Engineer: The target is a glutaredoxin family protein from Tessaracoccus, or possibly one domain of it: MAPAARVRLLTRSGCHLCEDAERIVQRTCQARGATYALVDVDSDEALKAEFSDHVPVLIIDDVVRSYWFVDEAALANWL

The starting nanobody, numbered sequentially along its chain, is: QVQLVESGGGLVQAGGSLRLSCVVSGSTISTYSMGWYRQAPGKQRELVAAIFDDGFIGYVDSVKGRFTISKDNAKKTVYLQMNSLKPEDTADYFCNLGSKARPGFSVWGQGTQVTVSS

A model of the two together, with the target as the first chain:
């Protein structure tokens, strides 16, 4: 049984910014011993309606912390 | 109601500069995140630059070092200074206003055309 990830990154297929954001999230979570989950925004109608204009969306502990770009220093501080 | 109006587009030769403005009415801008998008004919709309409520600024790689986003909270205006313009910068430019506290909140302007001739 894997532990629940406190970091979620909402993404979309074919999203170049999402690839950049995941690279930062993966690197920072690894350095801090944290896990993250990718969530396809198009897999849920409510997520699609709410977040489509702002992917990628970074959610930590159920709070939206940023979108479009991930600030590596800020992410490290939230972890 | 919140409205965004872009201006400052036009025709410019490669190597030239333009300054885009996005004036926001119906709200202050200090607590919102704002971004500039562009869309060239036949291409998907893409983010170019963003300035966040906490002062963080981001650029896509294709414009780093050439474009500068800034804002004036008192004038409720977001700017995009575009230097060293290239023909591939030709597009409609749109500003977007969003909020981390209201994730579904999104307001678009109607756009301003930038054409860069070689």
């Amino acid at each position: 049984m894997a532990p629940a990830a406190r970091v979620r990154l909402l993404t979309r297929s074919g999203c170049h910014l999402c690839e950049d954001a995941e690279r930062i999230v993966q690197r920072t979570c690894q350095a801090r011993g944290a896990t993250y989950a990718l969530v396809d925004v198009d897999s849920d109608e409510a997520l699609k309606a709410e977040f489509s204009d702002h992917v990628p969306v970074l959610i930590i502990d159920d709070v939206v912390r940023s979108y479009w770009f991930v600030d590596e220093a800020a992410l490290a501080n939230w972890l | 109601q919140v409205q965004l109006v872009e201006s400052g587009g036009g025709l410019v030769q490669a190597g030239g500069s333009l300054r885009l403005s996005c004036v926001v009415s119906g709200s202050t801008i200090s607590t919102y995140s704002m971004g500039w998008y562009r869309q060239a004919p036949g291409k998907q709309r893409e983010l170019v630059a963003a300035i966040f409520d906490d002062g963080f600024i981001g650029y896509v790689d294709s414009v780093k070092g050439r474009f500068t986003i800034s804002k004036d909270n008192a004038k409720k205006t977001v700017y995009l200074q575009m230097n060293s313009l290239k023909p591939e910068d030709t597009a409609d430019y749109f500003c977007n206003l969003g909020s981390k506290a209201r994730p579904g909140f999104s307001v678009w302007g109607q756009g301003t055309q930038v054409t860069v001739s070689s």

Analyst: Every structure and binding outcome here comes from prediction rather than measurement.

Engineer: In the first step, does p.Gly58Trp + p.Tyr59Val tend to improve or spoil the nanobody's predicted binding?

Analyst: It tends to spoil it. Both CDR2 residues start out just grazing the target's Phe69, and the variant has no reliable pose. Tryptophan may need more room than glycine leaves, but the two effects can't be separated. The starting design remains the incumbent, the best so far.

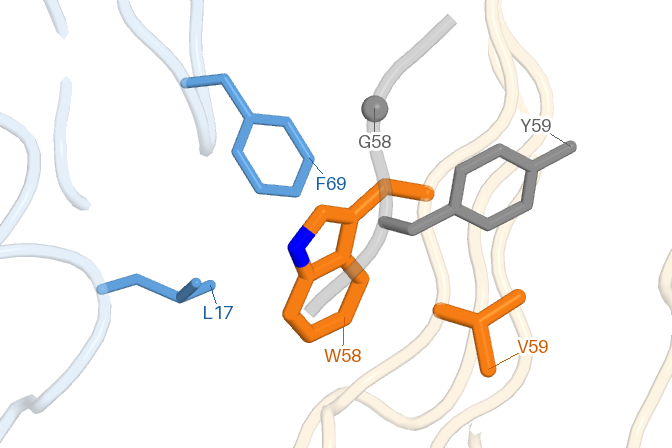
Edits p.Gly58Trp + p.Tyr59Val near target Leu17 and Phe69, with old side chains gray, new ones orange and target residues blue. These views use one predicted model apiece and draw its polar contacts as dashes; some don't hold up in repeat predictions, and the text doesn't count them.

Engineer: Judge the p.Ser33Tyr + p.Pro103Ile variant: does predicted binding drop?

Analyst: Yes, it drops. In the incumbent, CDR1's Ser33 rests against the target's Tyr67, and CDR3's Pro103 against its Glu50, Phe51 and Val64. The variant can't be placed confidently, so its contacts are unknown and neither edit can be singled out.

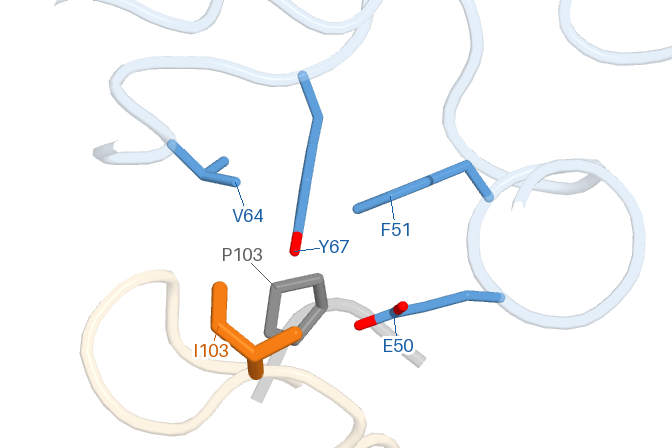
Edit p.Pro103Ile with target Glu50, Phe51, Val64 and Tyr67.

Engineer: What happens to predicted affinity when p.Gly35Arg + p.Tyr59Thr is introduced?

Analyst: It falls sharply, and no dependable pose emerges. Gly35 in CDR1 only brushes the target's Trp68, as Tyr59 does its Phe69. A long, charged arginine might crowd that aromatic surface, though the threonine could also contribute.

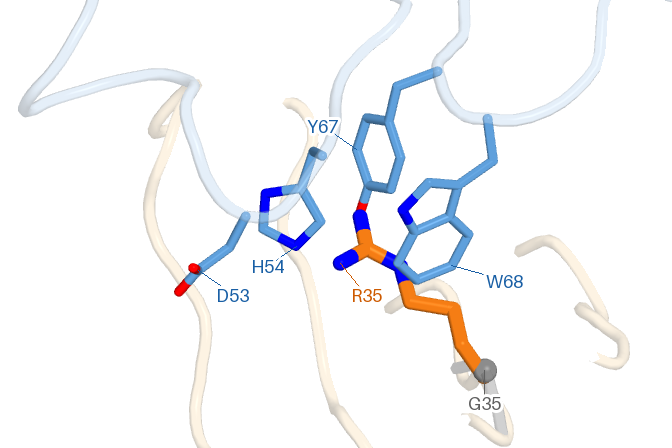
Edit p.Gly35Arg, overlaid on the earlier pose, with target Asp53, His54, Tyr67 and Trp68.

Engineer: Does p.Gly58Tyr improve or spoil modelled binding?

Analyst: It spoils it badly, leaving the pose uncertain. This time the edit at 58 stands alone. Together with the tryptophan variant, it suggests there is little room for a large ring beside the target's Phe69, or that CDR2 needs glycine's backbone freedom.

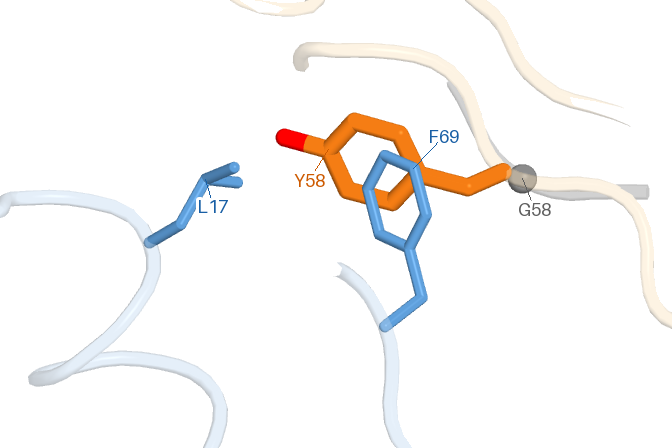
Edit p.Gly58Tyr, overlaid on the earlier pose, with target Leu17 and Phe69.

Engineer: Judge p.Pro103Leu: is binding expected to drop?

Analyst: Yes, it drops, with no trustworthy pose. Leucine is hydrophobic enough for the target's Phe51 and Val64, but lacks proline's backbone constraint. Since the isoleucine variant also loses ground, I infer that the ring's shape or rigidity matters.

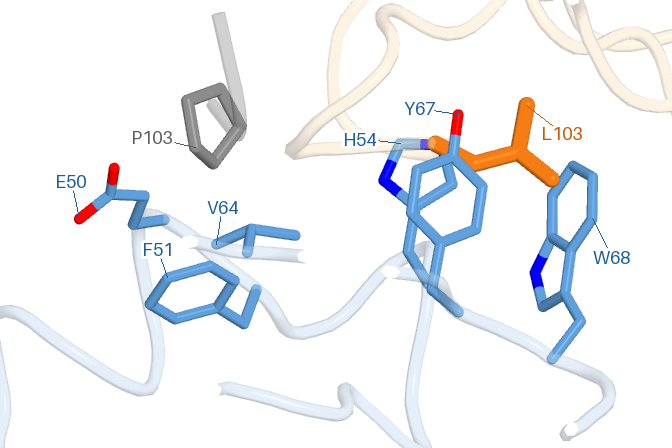
Edit p.Pro103Leu, overlaid on the earlier pose, with target Glu50, Phe51, His54, Val64, Tyr67 and Trp68.

Engineer: What does p.Phe56Leu + p.Ser106Arg do to computed affinity?

Analyst: It falls. The incumbent's Phe56, in CDR2, lies against the target's Asp71, while Ser106, in CDR3, touches and hydrogen-bonds to its Asp53. Arginine could in principle pair with that aspartate, but there is no credible pose to show it. The loss could come from either edit.

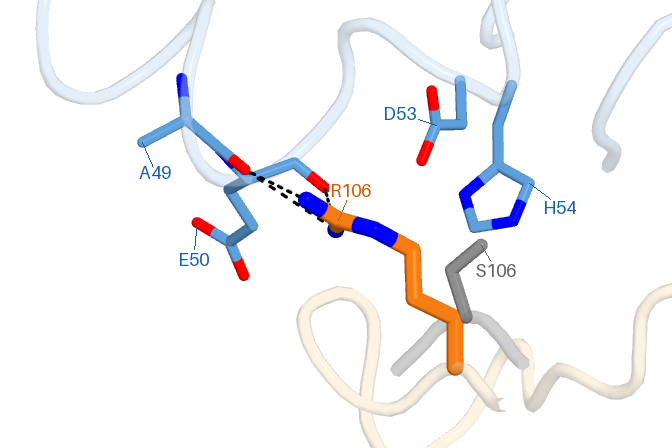
Edit p.Ser106Arg with target Ala49, Glu50, Asp53 and His54.

Engineer: Is p.Met34Trp + p.Tyr59Trp predicted to help or harm binding?

Analyst: It seems to do neither, so the incumbent stays. Before and after, CDR1's residue 34 hardly reaches the target's Trp68, and residue 59 hardly reaches its Phe69. The added bulk apparently ends up away from the interface.

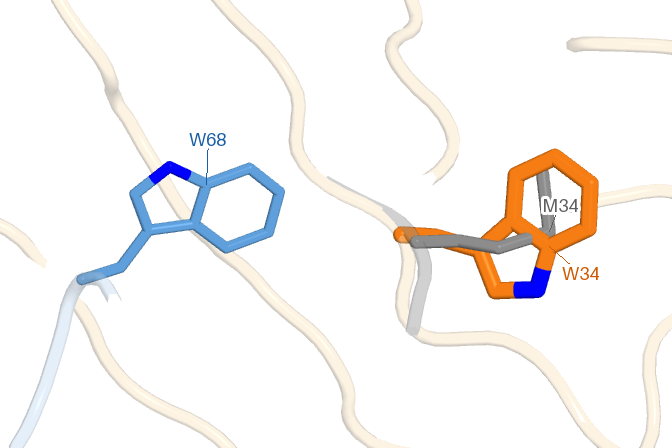
Edit p.Met34Trp with target Trp68.

Engineer: Judge p.Ser33Asn + p.Lys100Leu: does modelled binding drop?

Analyst: No, it climbs, and this becomes the incumbent. Asn33 keeps serine's contact with the target's Tyr67 and adds a hydrogen bond to it. In CDR3, Lys100 lies against the target's Val64 and Tyr67 and hydrogen-bonds to the Arg65 backbone, whereas Leu100 gives up that bond and lies along Arg65, Ser66 and Tyr67. An uncharged side chain may suit this arginine-bearing strand better, but the credit belongs to the pair.

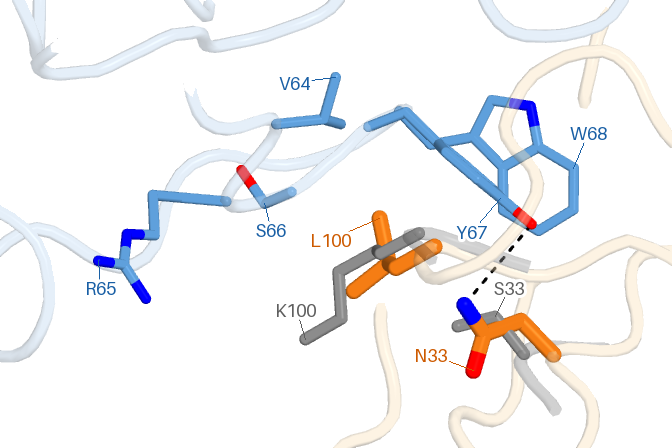
Edits p.Ser33Asn + p.Lys100Leu with target Val64, Arg65, Ser66, Tyr67 and Trp68.

Engineer: What happens to expected affinity with p.Gly98Ser?

Analyst: It falls steeply. Gly98 in the incumbent's CDR3 makes only glancing contact with the target's His54 and Tyr67, and the serine variant has no convincing pose. Perhaps its hydroxyl sits between those rings without a hydrogen-bonding partner.

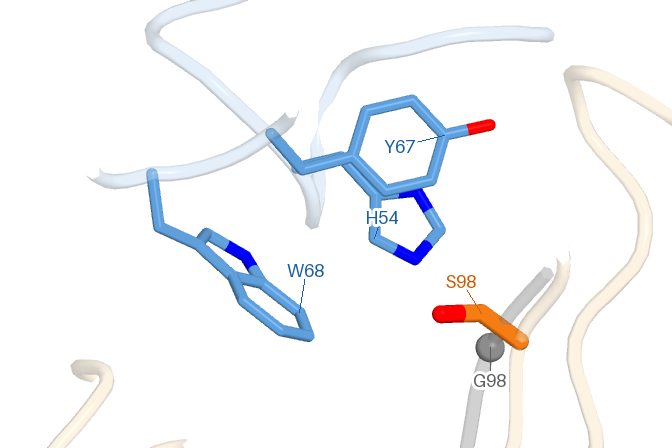
Edit p.Gly98Ser with target His54, Tyr67 and Trp68.

Engineer: Does p.Gly104Tyr + p.Ser106Thr tend to improve or spoil predicted binding?

Analyst: It spoils it considerably, and the pose is unresolved. Gly104 skims the target's Glu50, and Ser106 hydrogen-bonds to its Asp53. Threonine keeps a hydroxyl but adds a branch, while tyrosine adds bulk and restricts the backbone. Either might disturb this stretch of CDR3.

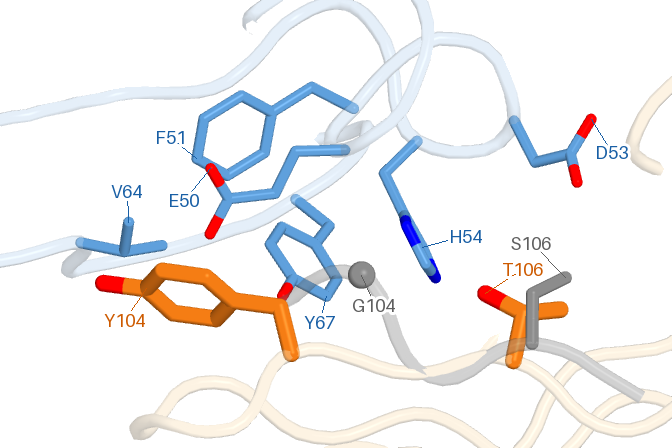
Edits p.Gly104Tyr + p.Ser106Thr with target Glu50, Phe51, Asp53, His54, Val64 and Tyr67.

Engineer: Judge p.Gly98Ile: does computed binding drop?

Analyst: Yes, it drops. Ile98 presses against the target's His54, Tyr67 and Trp68, far more than glycine does. The binder's Arg45 also gains a salt bridge to target Asp53, and its Val60 reaches target Leu17. However, target Tyr67 loses both its contact and hydrogen bond with the binder's Asn33, and its hydrogen bond with the binder's Ser99 backbone. Isoleucine may be big enough to push its neighbours out of place.

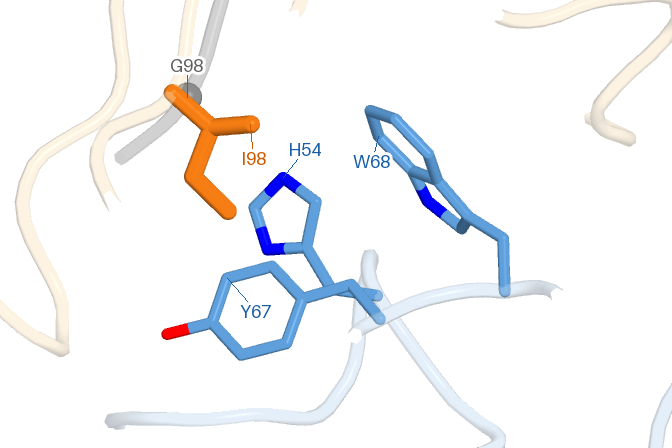
Edit p.Gly98Ile with target His54, Tyr67 and Trp68.

Engineer: What happens to predicted affinity when p.Gly98Ala is introduced?

Analyst: It rises, giving a new incumbent. Alanine turns glycine's light touch into packing against the target's His54 and Tyr67, and the binder's Ser99 keeps its backbone bond. The binder's Asn33 leaves target Tyr67 for Trp68, its Val60 meets target Leu17, and its Ser106 loses the hydrogen bond to target Asp53. I infer a small nonpolar niche at 98, where a methyl fits without serine's polarity or isoleucine's bulk.

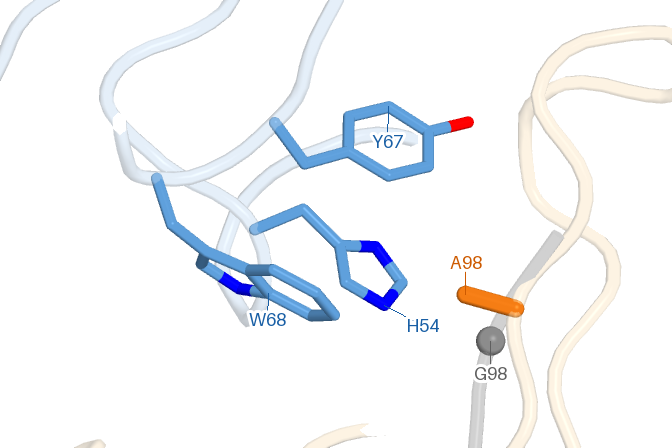
Edit p.Gly98Ala with target His54, Tyr67 and Trp68.

Engineer: Does p.Leu100Trp improve or spoil expected binding?

Analyst: It spoils it severely. Tryptophan covers the target's Val64 as well as leucine's partners, Arg65, Ser66 and Tyr67. Yet the binder's Ala98 loses target His54, and its Asn33 loses target Trp68. The large ring may gain its own contact by unseating nearby residues.

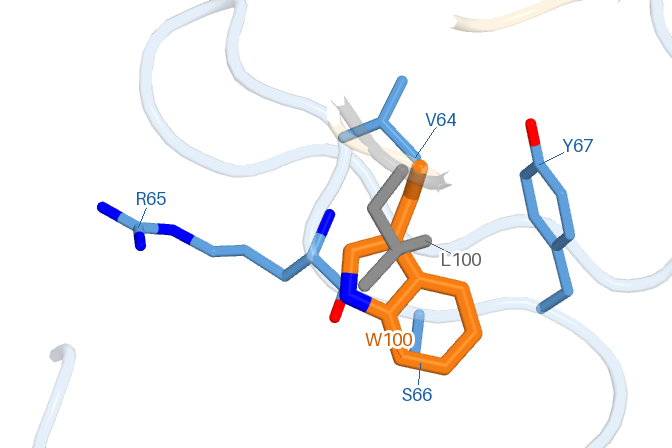
Edit p.Leu100Trp with target Val64, Arg65, Ser66 and Tyr67.

Engineer: Judge p.Phe56Leu on its own: does predicted binding drop?

Analyst: Yes, it drops. Phenylalanine rests against the target's Asp71, which leucine scarcely reaches. The ring's reach and flat face probably matter here, even beside a charged residue. That fits the earlier pair containing this edit, without clearing p.Ser106Arg.

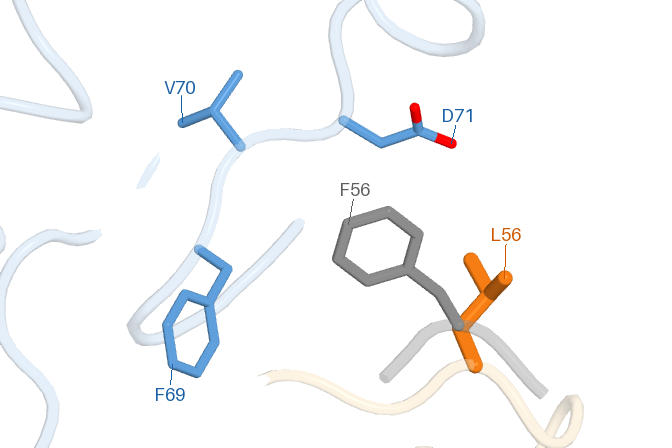
Edit p.Phe56Leu with target Phe69, Val70 and Asp71.

Engineer: What does p.Met34Ile do to modelled affinity?

Analyst: It rises, and the edit joins the incumbent. Residue 34's own contacts don't explain this, since both side chains merely graze the target's Trp68. Elsewhere, the binder's Ala98 gains contact with that tryptophan as its Asn33 loses it, Leu100 reaches target Val64, and Ser106 recovers its hydrogen bond to target Asp53. Isoleucine may subtly adjust the nanobody's core and the loops above it.

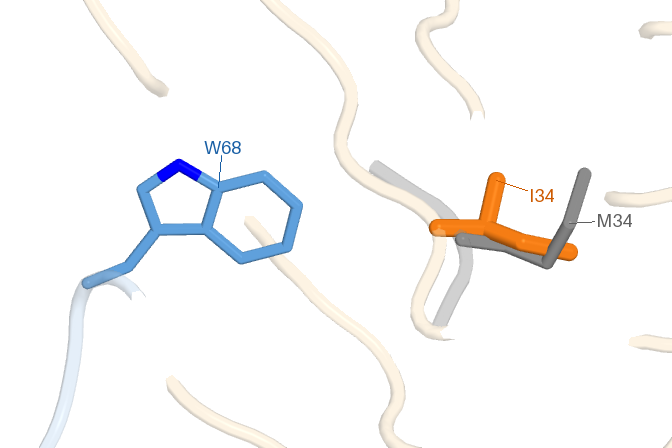
Edit p.Met34Ile with target Trp68.

Engineer: Does p.Gly35Asn + p.Phe56Lys tend to improve or spoil computed binding?

Analyst: It spoils it heavily, with no reliable pose. Lysine offers a charge complementary to the target's Asp71 but removes the ring that rests there. Asparagine adds a polar side chain where glycine just brushes the target's Trp68. Both positions figure in earlier losses, so I can't apportion this one.

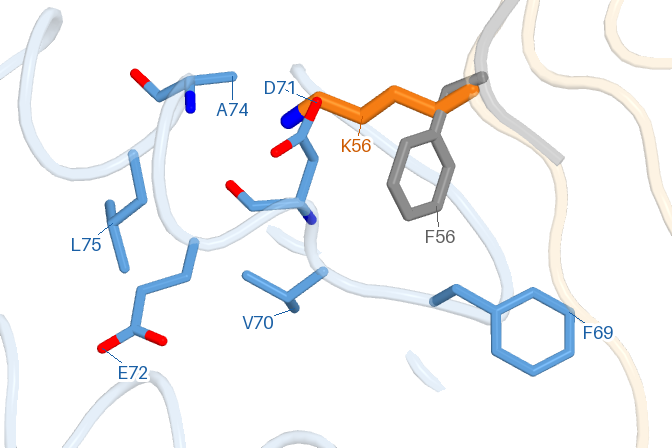
Edit p.Phe56Lys, overlaid on the earlier pose, with target Phe69, Val70, Asp71, Glu72, Ala74 and Leu75.

Engineer: Judge p.Phe52Ile + p.Leu100Asp: does predicted binding drop?

Analyst: Yes, it drops a long way. In CDR2, Ile52 keeps phenylalanine's contact with the target's Phe69 and adds Trp68. Asp100, though, retains only Val64 from leucine's run along the target's Val64 to Tyr67. The binder's Ala98 also loses target Trp68, while its Asn33 regains target Tyr67. The lost strand coverage makes the short, charged aspartate the likelier cause, but it isn't isolated.

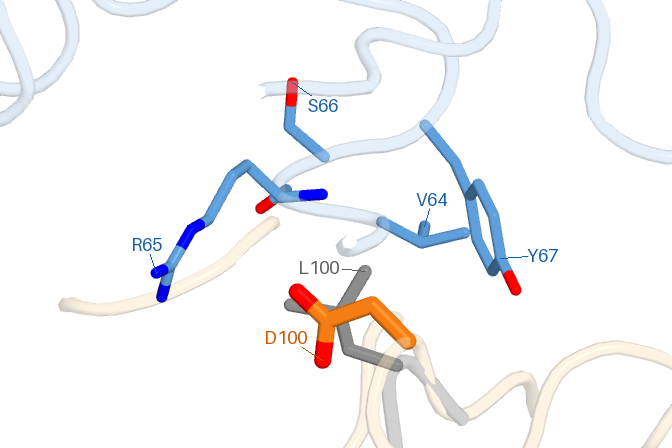
Edit p.Leu100Asp with target Val64, Arg65, Ser66 and Tyr67.

Engineer: Which design comes out best overall?

Analyst: The incumbent carrying p.Ser33Asn + p.Met34Ile + p.Gly98Ala + p.Lys100Leu. Its predicted binding is far better than the starting design's, though confidence in the modelled interface is only moderate.

Its sequence is: QVQLVESGGGLVQAGGSLRLSCVVSGSTISTYNIGWYRQAPGKQRELVAAIFDDGFIGYVDSVKGRFTISKDNAKKTVYLQMNSLKPEDTADYFCNLASLARPGFSVWGQGTQVTVSS

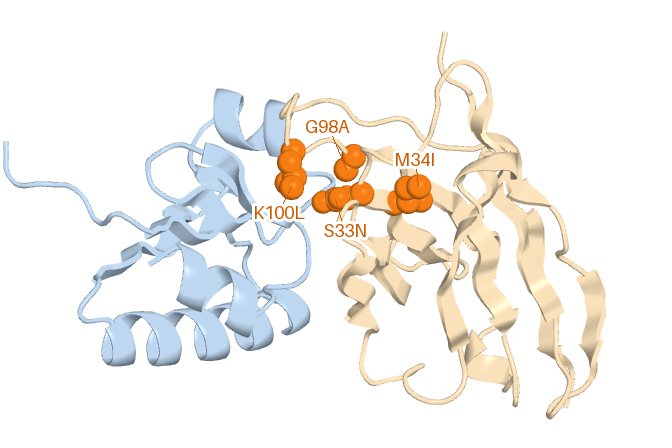
The whole final complex, with the target pale blue, the binder pale orange and side chains that differ from the start as orange spheres.

Engineer: What does this target want from a binder?

Analyst: The predictions favor close, mostly nonpolar cover for the target's aromatic Tyr67, Trp68 and Phe69. The binder's Leu47 and Ala50 meet the latter two, Phe52 meets Phe69, and Leu47 and Val60 also reach the target's helical Leu17. In CDR3, they favor a methyl at 98, a medium hydrophobic side chain at 100 along the target's strand, and proline at 103 against its Glu50, Phe51 and Val64. They also favor an aromatic ring at binder position 56 and isoleucine at 34, which appears to act indirectly. Asn33 stays in the design, but has no established benefit of its own.

Hydrogen bonds complete the modelled interface. The binder's Tyr37, Ser106 and Trp108 engage the target's Asp53 loop position, with Tyr37 also bonding to Trp68. The binder's Asn96 bonds to target His54, and its Ser99 backbone to target Tyr67. Two like-charge pairings remain unexplored: binder Asp54 near target Asp71, and binder Asp61 near target Asp20.

The predictions argue against large rings at binder positions 58 and 100, a hydroxyl or branched side chain at 98, and leucine at 56 or 103. On weaker evidence from paired edits, they also favor keeping Gly35, Gly104 and Ser106 and avoiding aspartate at 100. Added bulk is best avoided wherever it gains contact at the expense of neighbours that already fit.